Substitutions in a minibinder against GTP-dependent dephospho-CoA kinase

The target is GTP-dependent dephospho-CoA kinase from a Nitrososphaerota archaeon.

Target sequence, possibly a single domain: MEVKNLPEKYRDFLKRPFGELITSSKPSLQEINSIIKDPSYLITVGDASSENISELGIKSNIQIIDLMERRNKRTFPNLTWNEKRSINNPPGTLSTESIILLRDLIKQKIDSLIIVDGEEDLLALPSILFAPINAHVLYGQPNEGLVIVSITESLKVKVYDILSEMGFDKNILKY

Starting binder sequence: PSEKEREKALEEAKKLAKLNQPYKQALEAYEKGDKSLFDKIPKNYQEMIKKNSPVFYELIQELQ

Folding the sequences together gives this model.
């Protein structure tokens, strides 16, 4: 399994939200609708964000959850999915397999639940890179709330540069 | 509810239905005049609609 570490210089950069922050432990449907006005494609990263969105009756095309969070809760999150995938992504890393899986599912529009053994937070990067323009990537910012990232070309270029500097093959990163 | 309140509640439900499947289904039930379509929505989402959109919920409950 090929994995890359996040370079130190990007740690502080990635602590800032890539999008609009809703400062609430339980975002309301109205708050989300004020940001996502024309829904086309949604990716949720993290158990809390995936569950909160599902509880509001919003369908996410890709749901990325942590296997360890599932074990701690004793039950599956209350989610619905068409396809299920499992992947290893060691803590503090991003695996080539995770990038390829996300790229392929997104490009083929295969709605999926992805269960990550390890940490799922860096999967937000390939999610942003490969999501269509005007898609949204939703993730939890610890102790702050829910971040909603609206996908733009300029953001995809920034994420491409980060992933390229991490050492991933440019042919894998082609979006 | 007044005609103005009814119109506002339906407008809000239409906006929410763009992103929210239970609201889309509830709006379909209202437009068809068929409460049984609303009753098929999972109960947790029926309760969400009741809590979040009480005027719209009451319009649904007036259906046959």
């Amino acid at each position: 399994m090929e994995v890359k570490n996040l370079p130190e210089k990007y740690r502080d950069f990635l602590k800032r939200p890539f999008g609009e922050l809703i400062t609430s432990s339980k975002p309301s449907l109205q708050e989300i609708n004020s940001i996502i006005k024309d829904p086309s494609y949604l990716i949720t990263v993290g158990d809390a964000s995936s569950e909160n969105i599902s509880e509001l009756g919003i369908k996410s095309n890709i749901q990325i959850i942590d296997l360890m969070e599932r074990r701690n809760k004793r039950t599956f999150p209350n989610l619905t999915w068409n396809e299920k995938r499992s992947i290893n992504n060691p803590p503090g890393t991003l695996s080539t397999e995770s990038i390829i899986l996300l790229r392929d599912l997104i490009k083929q529009k295969i709605d999926s639940l992805i269960i990550v053994d390890g940490e799922e937070d860096l999967l937000a990067l390939p999610s942003i890179l490969f999501a269509p323009i005007n898609a949204h990537v939703l993730y939890g910012q610890p102790n702050e709330g829910l971040v909603i990232v609206s996908i733009t070309e300029s953001l995809k270029v920034k994420v491409y540069d980060i992933l390229s500097e991490m050492g991933f093959d440019k042919n894998i990163l082609k979006y | 509810p007044s005609e103005k309140e009814r119109e506002k509640a339906l407008e809000e439900a239409k906006k929410l239905a763009k992103l929210n499947q239970p609201y889309k289904q509830a709006l379909e039930a209202y437009e068809k005049g068929d409460k049984s379509l609303f009753d098929k929505i999972p109960k947790n989402y029926q309760e969400m609609i009741k809590k979040n959109s009480p005027v719209f919920y009451e319009l649904i409950q007036e259906l046959q």

All structures and binding outcomes here are computational estimates, and none has been measured.

1. L19F/N52E ranks lower than the starting binder, which serves as the template until a design outranks it. In the template, L19 on helix 1 lies against target N33, I36, P39 and I58, while N52 on helix 4 hydrogen-bonds to target Q30. The variant has no reliable pose. Phenylalanine may fit the largely nonpolar patch poorly, or glutamate may disturb the hydrogen bond, but the effects cannot be separated.

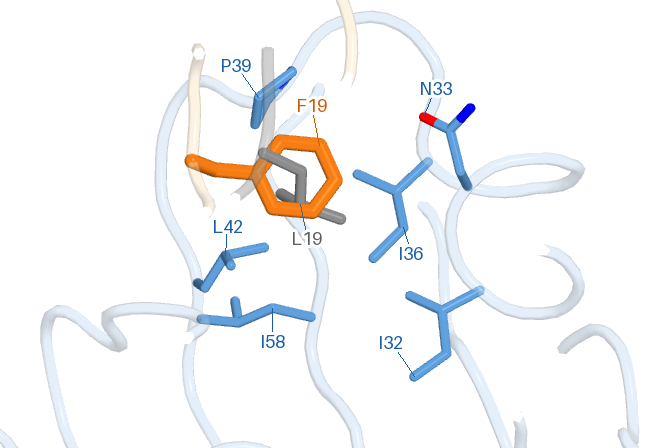
L19F beside target I32, N33, I36, P39 and I58, with the old side chain gray, the new one orange and target residues blue. These views use one predicted model apiece and draw its polar contacts as dashes; a bond that most other predictions lack is treated as absent in the text.

2. L16E/Y23Q is computed to be strongly unfavorable. Binder L16 on helix 1 and Y23 on helix 2 both rest against target L29 in the template, and the variant cannot be placed with confidence. Both replacements are polar, and a charge beside the target leucine is a plausible liability, although this pair does not isolate it.

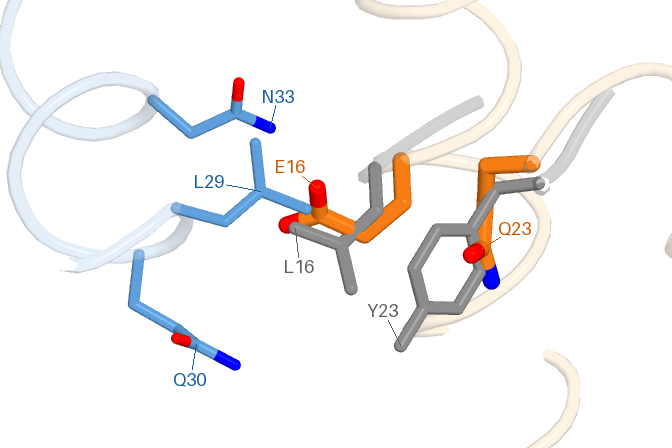
L16E/Y23Q laid onto the earlier design's pose, near target L29, Q30 and N33.

3. K18E/L19R ranks about level with the template and is not kept. Binder position 18 is peripheral before and after, and R19 only grazes target P39, G57 and I58 where leucine packed closely. Binder K15, N20 and N52 lose contacts with target N33, L29 and Q30, respectively. Meanwhile, binder Q25 gains a hydrogen bond to target N78 and binder P42 meets target P77, which may offset those losses.

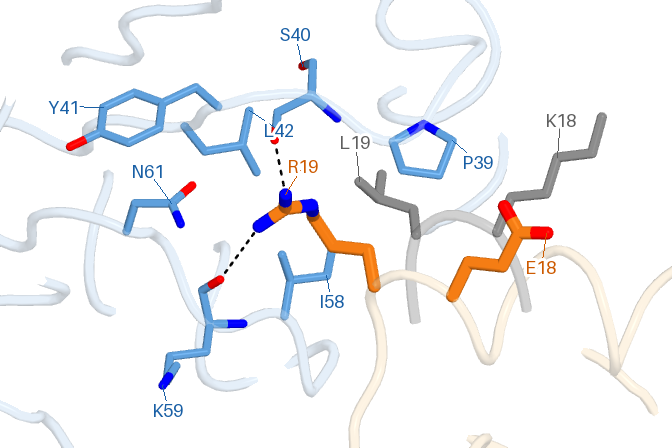
K18E/L19R with target P39, L42, I58 and K59.

4. L16E/Y45M ranks far lower and yields no dependable pose. Besides placing glutamate where binder L16 meets target L29, it removes Y45 on helix 4, which hydrogen-bonds to the backbone of target S54 and lies against E55 and G57. Methionine lacks the tyrosine hydroxyl, but the recurrence of L16E in a large drop casts suspicion on position 16.

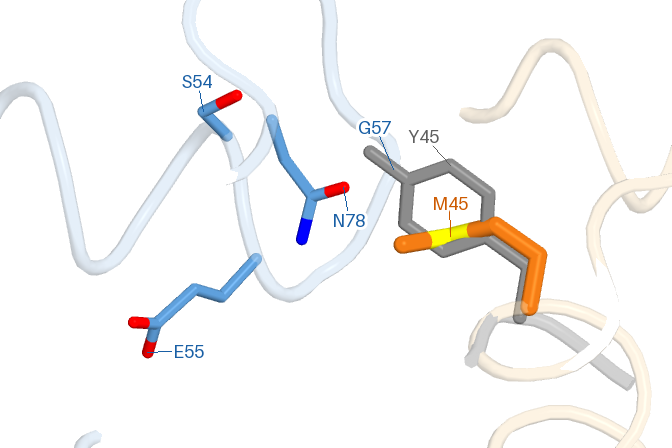
Y45M near target S54, E55, G57 and N78.

5. For K18L/Q21H, the computed effect is unfavorable. In the template, binder K18 only brushes target K37 and P39, and Q21 on helix 2 forms a backbone-to-backbone hydrogen bond with target G57. Histidine could in principle keep such a bond, so these contacts do not explain the result, and the variant's pose is too uncertain to interpret.

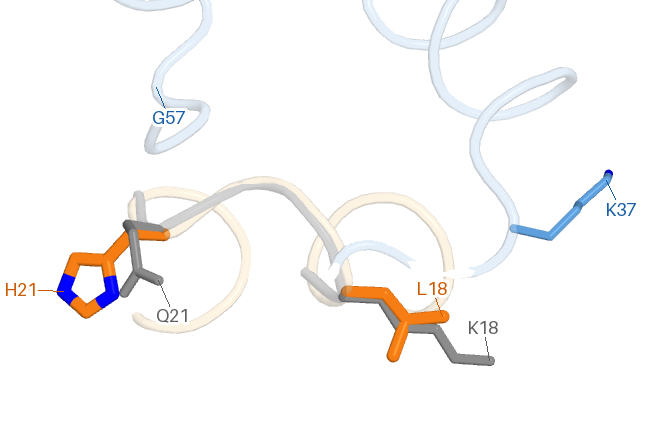
K18L/Q21H with target K37 and G57.

6. Y23T ranks far higher and becomes the template. Binder Y23 lay against target L29, whereas T23 makes no consistent target contact. Binder Q21 now packs against target K59, and the backbone hydrogen bond between binder K15 and target N33 disappears. Since threonine adds no contact itself, one inference is that removing the bulky ring lets neighboring residues settle better against the target.

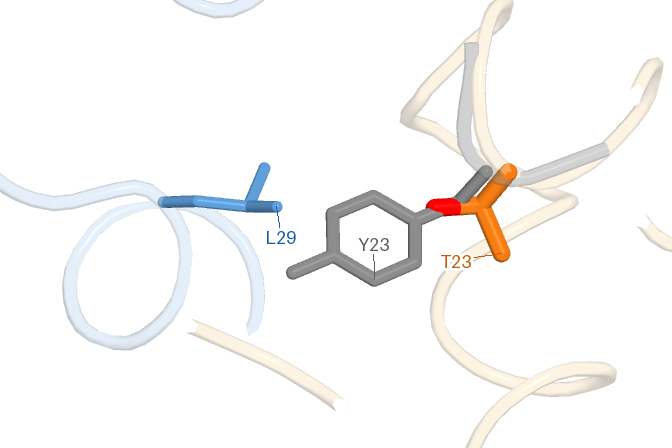
Y23T beside target L29.

7. N52D is computed to be unfavorable. In the new template, binder N52 sits at the fringe of target L29 and Q30, and aspartate remains equally marginal. The contacts therefore offer little explanation. The side chains are similar in size, so the cost may come from the added negative charge or the lost amide donor, consistent with the lower rank of the design containing N52E.

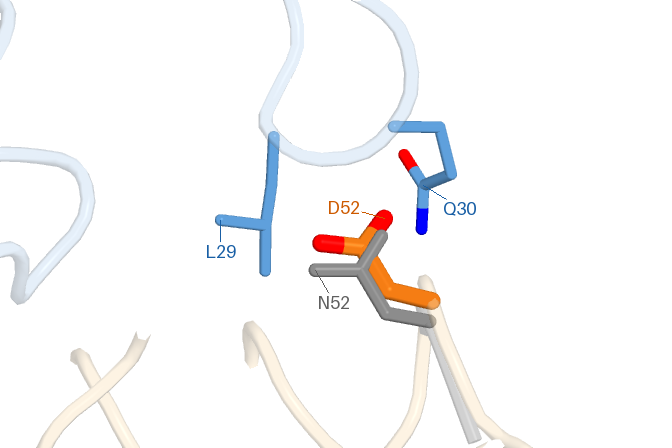
N52D beside target L29 and Q30.

8. Y45S leaves the ranking essentially unchanged, and the template keeps its tyrosine. Binder Y45 hydrogen-bonds to the backbone of target S54 and covers G57, while the much shorter serine has no persistent contact. These interactions thus appear dispensable in this background, despite looking substantial in the model.

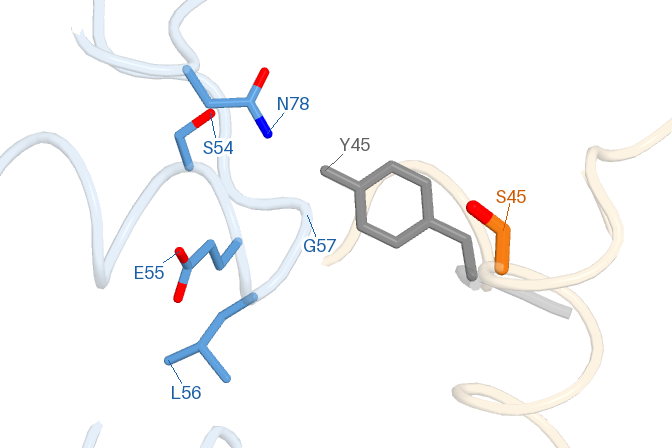
Y45S with target S54, E55, L56, G57 and N78.

9. With K18W/P22N, the design ranks far below the template and has no trustworthy pose. Binder K18 in this template forms a salt bridge with target D38 and contacts P39, and P22 on helix 2 sits against target G57. Tryptophan cannot form the ion pair, and asparagine gives up proline's compact, rigid ring. Either change could account for the drop.

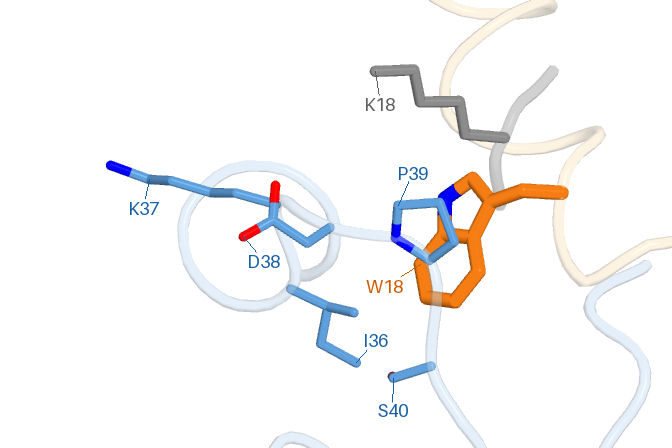
K18W near target I36, K37, D38, P39 and S40.

10. L19I/Y45N is computed to be highly unfavorable. Binder I19 keeps target N33, I36 and P39 and reaches L29, but loses the leucine's contacts with I32 and I58. Binder N45 no longer engages the target, and the packing of binder K18 on target P39 and of Q21 on K59 is lost. Because Y45S shed the same tyrosine contacts without penalty, isoleucine's different branching is the likelier cause, though asparagine may contribute.

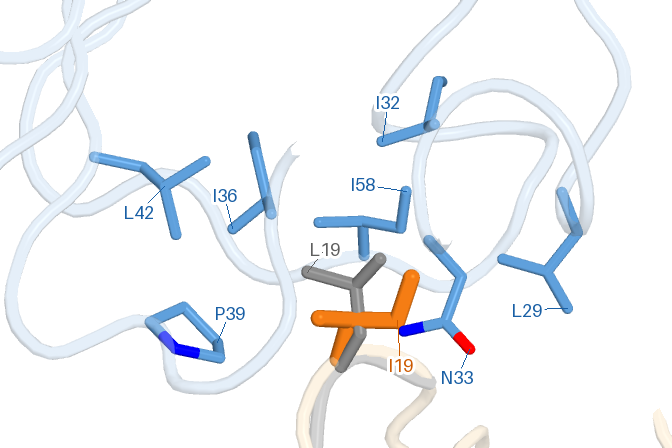
L19I among target L29, I32, N33, I36, P39 and I58.

11. L16T/Y45Q also ranks far lower, and its placement is uncertain. The template's L16 packs against target L29 and N33, and threonine offers a shorter, more polar surface for that role. Glutamine removes the tyrosine that meets target S54 and G57. The tolerance of Y45S points toward position 16, without proving it responsible.

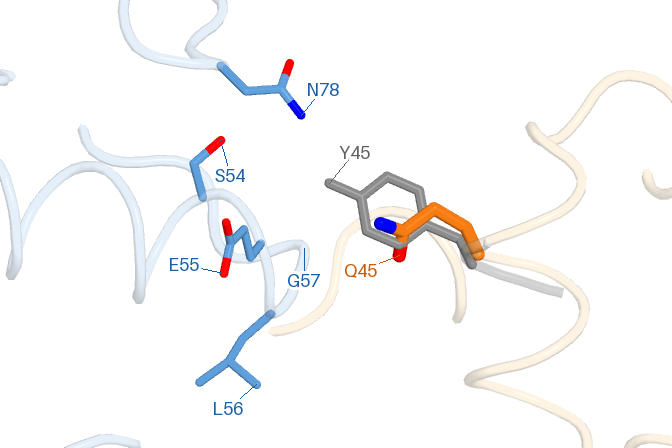
Y45Q near target S54, E55, L56, G57 and N78.

12. On its own, L16D is computed to be strongly unfavorable. No reliable pose remains once aspartate replaces the binder leucine that covers target L29 and N33. This substitution isolates position 16 and supports the suspicion raised by L16E and L16T. The site probably needs a sizable nonpolar side chain, and a carboxylate would be costly to shield from water there.

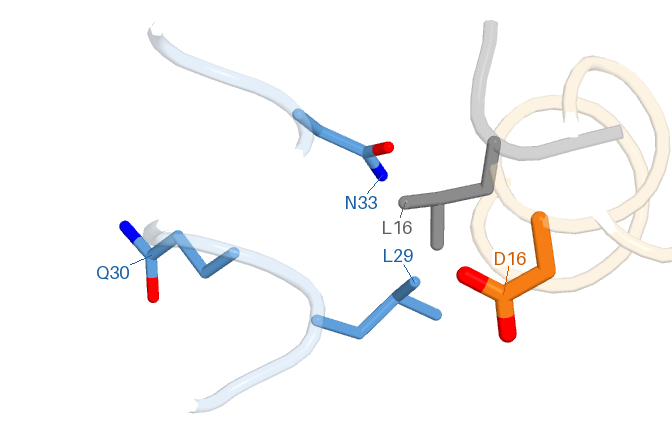
L16D with target L29, Q30 and N33.

13. P22T ranks well below the template, by a large margin. Binder P22 lies against target G57, and the threonine variant cannot be confidently positioned. Glycine has no side chain, so it leaves backbone exposed for a proline ring to approach closely. Proline may also fix the start of helix 2, beside the backbone hydrogen bond made by binder Q21. Both explanations fit the earlier design containing P22N.

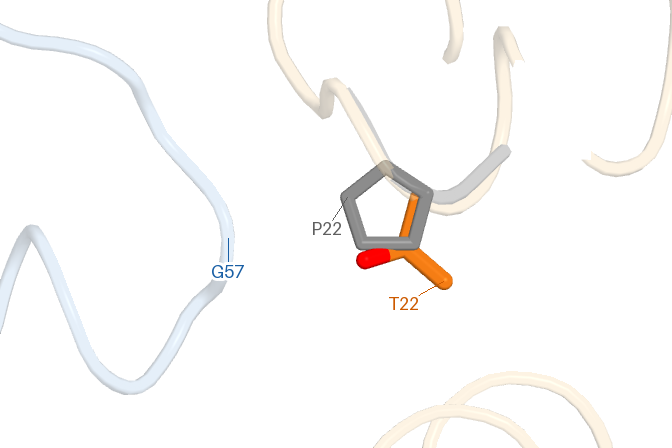
P22T beside target G57.

14. The computed effect of L16P is severely unfavorable, with no credible pose. Proline is largely nonpolar, but it lacks the reach with which binder L16 meets target L29 and N33. It also has no backbone amide hydrogen and probably distorts helix 1, which carries K18 and L19 to the target as well.

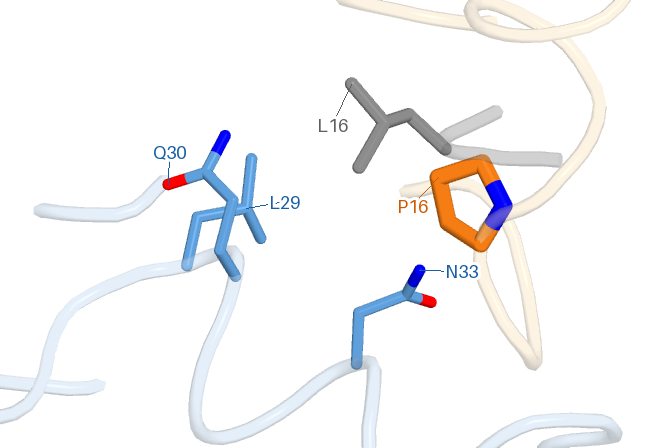
L16P laid onto the earlier design's pose, near target L29, Q30 and N33.

15. N20S/N44K ranks far higher and is carried forward with Y23T as the template. In the loop after helix 1, binder S20 preserves the asparagine's packing against target L29 and its hydrogen bond to the L56 backbone. On helix 4, K44 lightly touches target N78, where N44 had no regular contact. Binder L16 gains target Q30, and binder N52 now packs against target L29 and hydrogen-bonds to its backbone, while the K18 contact with target P39 and the Q21 contact with K59 lapse. The smaller serine may allow closer seating around L29, but neither substitution can be credited alone.

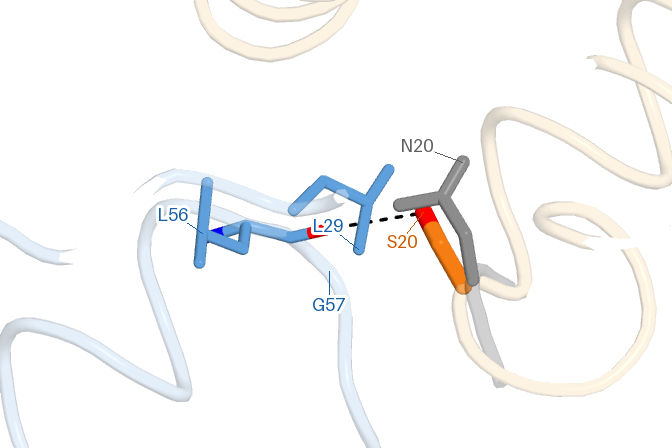
N20S with target L29, L56 and G57.

16. L19V ranks lower than this template. Binder L19 now spans target L29, I32, N33, I36, P39 and I58, whereas valine retains only I36 and P39. The shorter side chain is still hydrophobic but apparently underfills the patch. Together with the design containing L19I, this suggests that leucine's reach and shape matter.

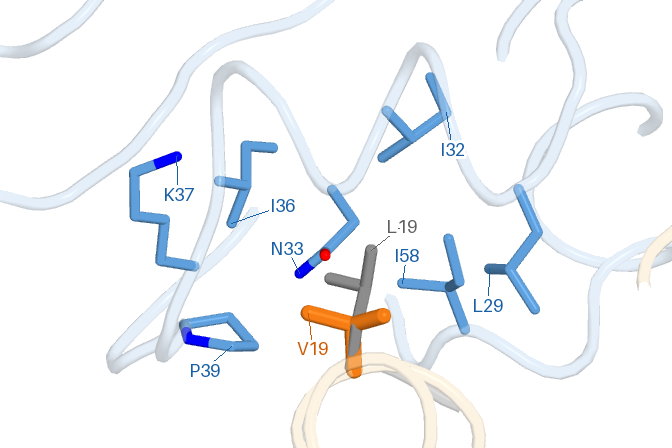
L19V among target L29, I32, N33, I36, P39 and I58.

17. L19E/Y45T is computed to be very unfavorable and gives no dependable pose. Glutamate puts a charge where binder L19 meets the target's nonpolar patch, and threonine removes the tyrosine contacts with target S54 and G57. Position 19 is the more probable cause, given Y45S. Arginine was tolerated there alongside K18E in the starting binder, but made only glancing contact as the interface rearranged.

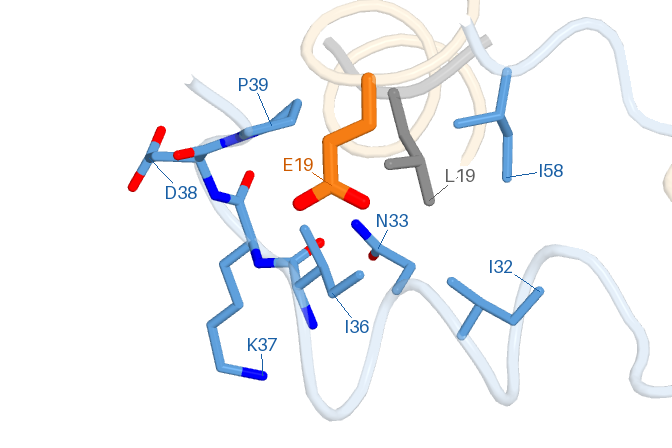
L19E laid onto the earlier design's pose, near target I32, N33, I36, P39 and I58.

18. L19D ranks far lower. The binder is modelled in a different pose, in which D19 makes a backbone hydrogen bond with target R71 and none of the leucine's contacts survive. A short, charged side chain seems unable to hold the original patch, and the new contact evidently does not compensate.

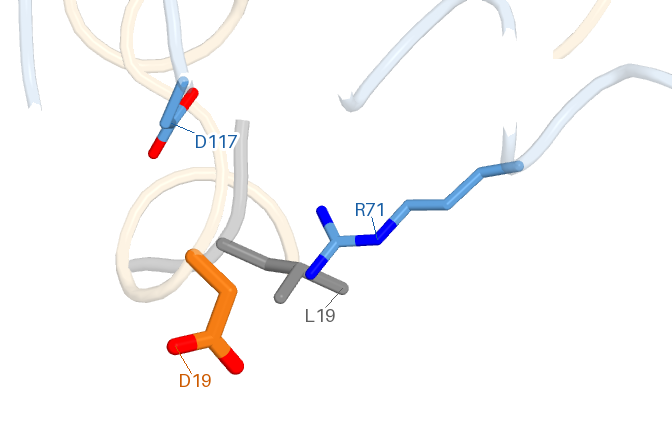
L19D with target R71 and D117, with the old binder laid onto the new pose.

The best design overall is design 15, which carries N20S/Y23T/N44K. It ranks far higher than the starting binder and has a confidently predicted interface.

Final binder sequence: PSEKEREKALEEAKKLAKLSQPTKQALEAYEKGDKSLFDKIPKKYQEMIKKNSPVFYELIQELQ

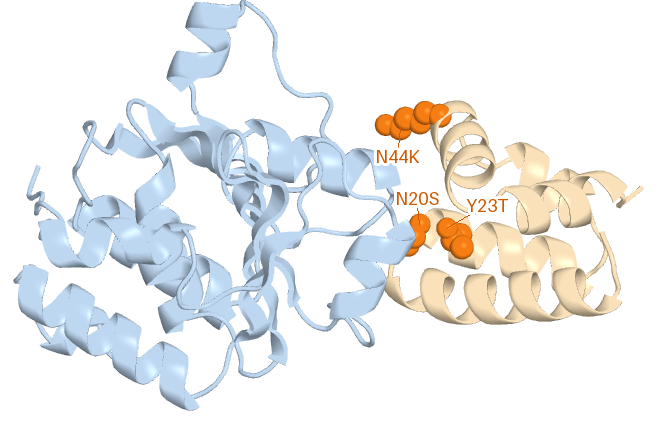
The final complex, with the target pale blue, the binder pale orange and side chains that differ from the start shown as orange spheres.

Against this target, the predictions favor leucine at binder position 16, covering target L29, Q30 and N33, and at position 19, filling the patch from L29 and I32 to P39 and I58. They favor proline at 22 against target G57, next to the backbone hydrogen bond from Q21. Small side chains suit the neighboring positions: threonine at 23, and serine at 20, which bonds to the target L56 backbone and was tested only together with K44.

At the edges, the preferred model keeps a neutral amide at binder position 52 near target L29 and Q30, and lysine at 18 opposite target D38, although the lysine's contribution was never isolated. Binder M48 packs against target L56 but is untested, and Y45 can give way to serine with little computed change. The predictions disfavor acidic residues at 16, 19 and 52, proline at 16, shorter or beta-branched replacements for either leucine, loss of P22 and the bulky tyrosine at 23.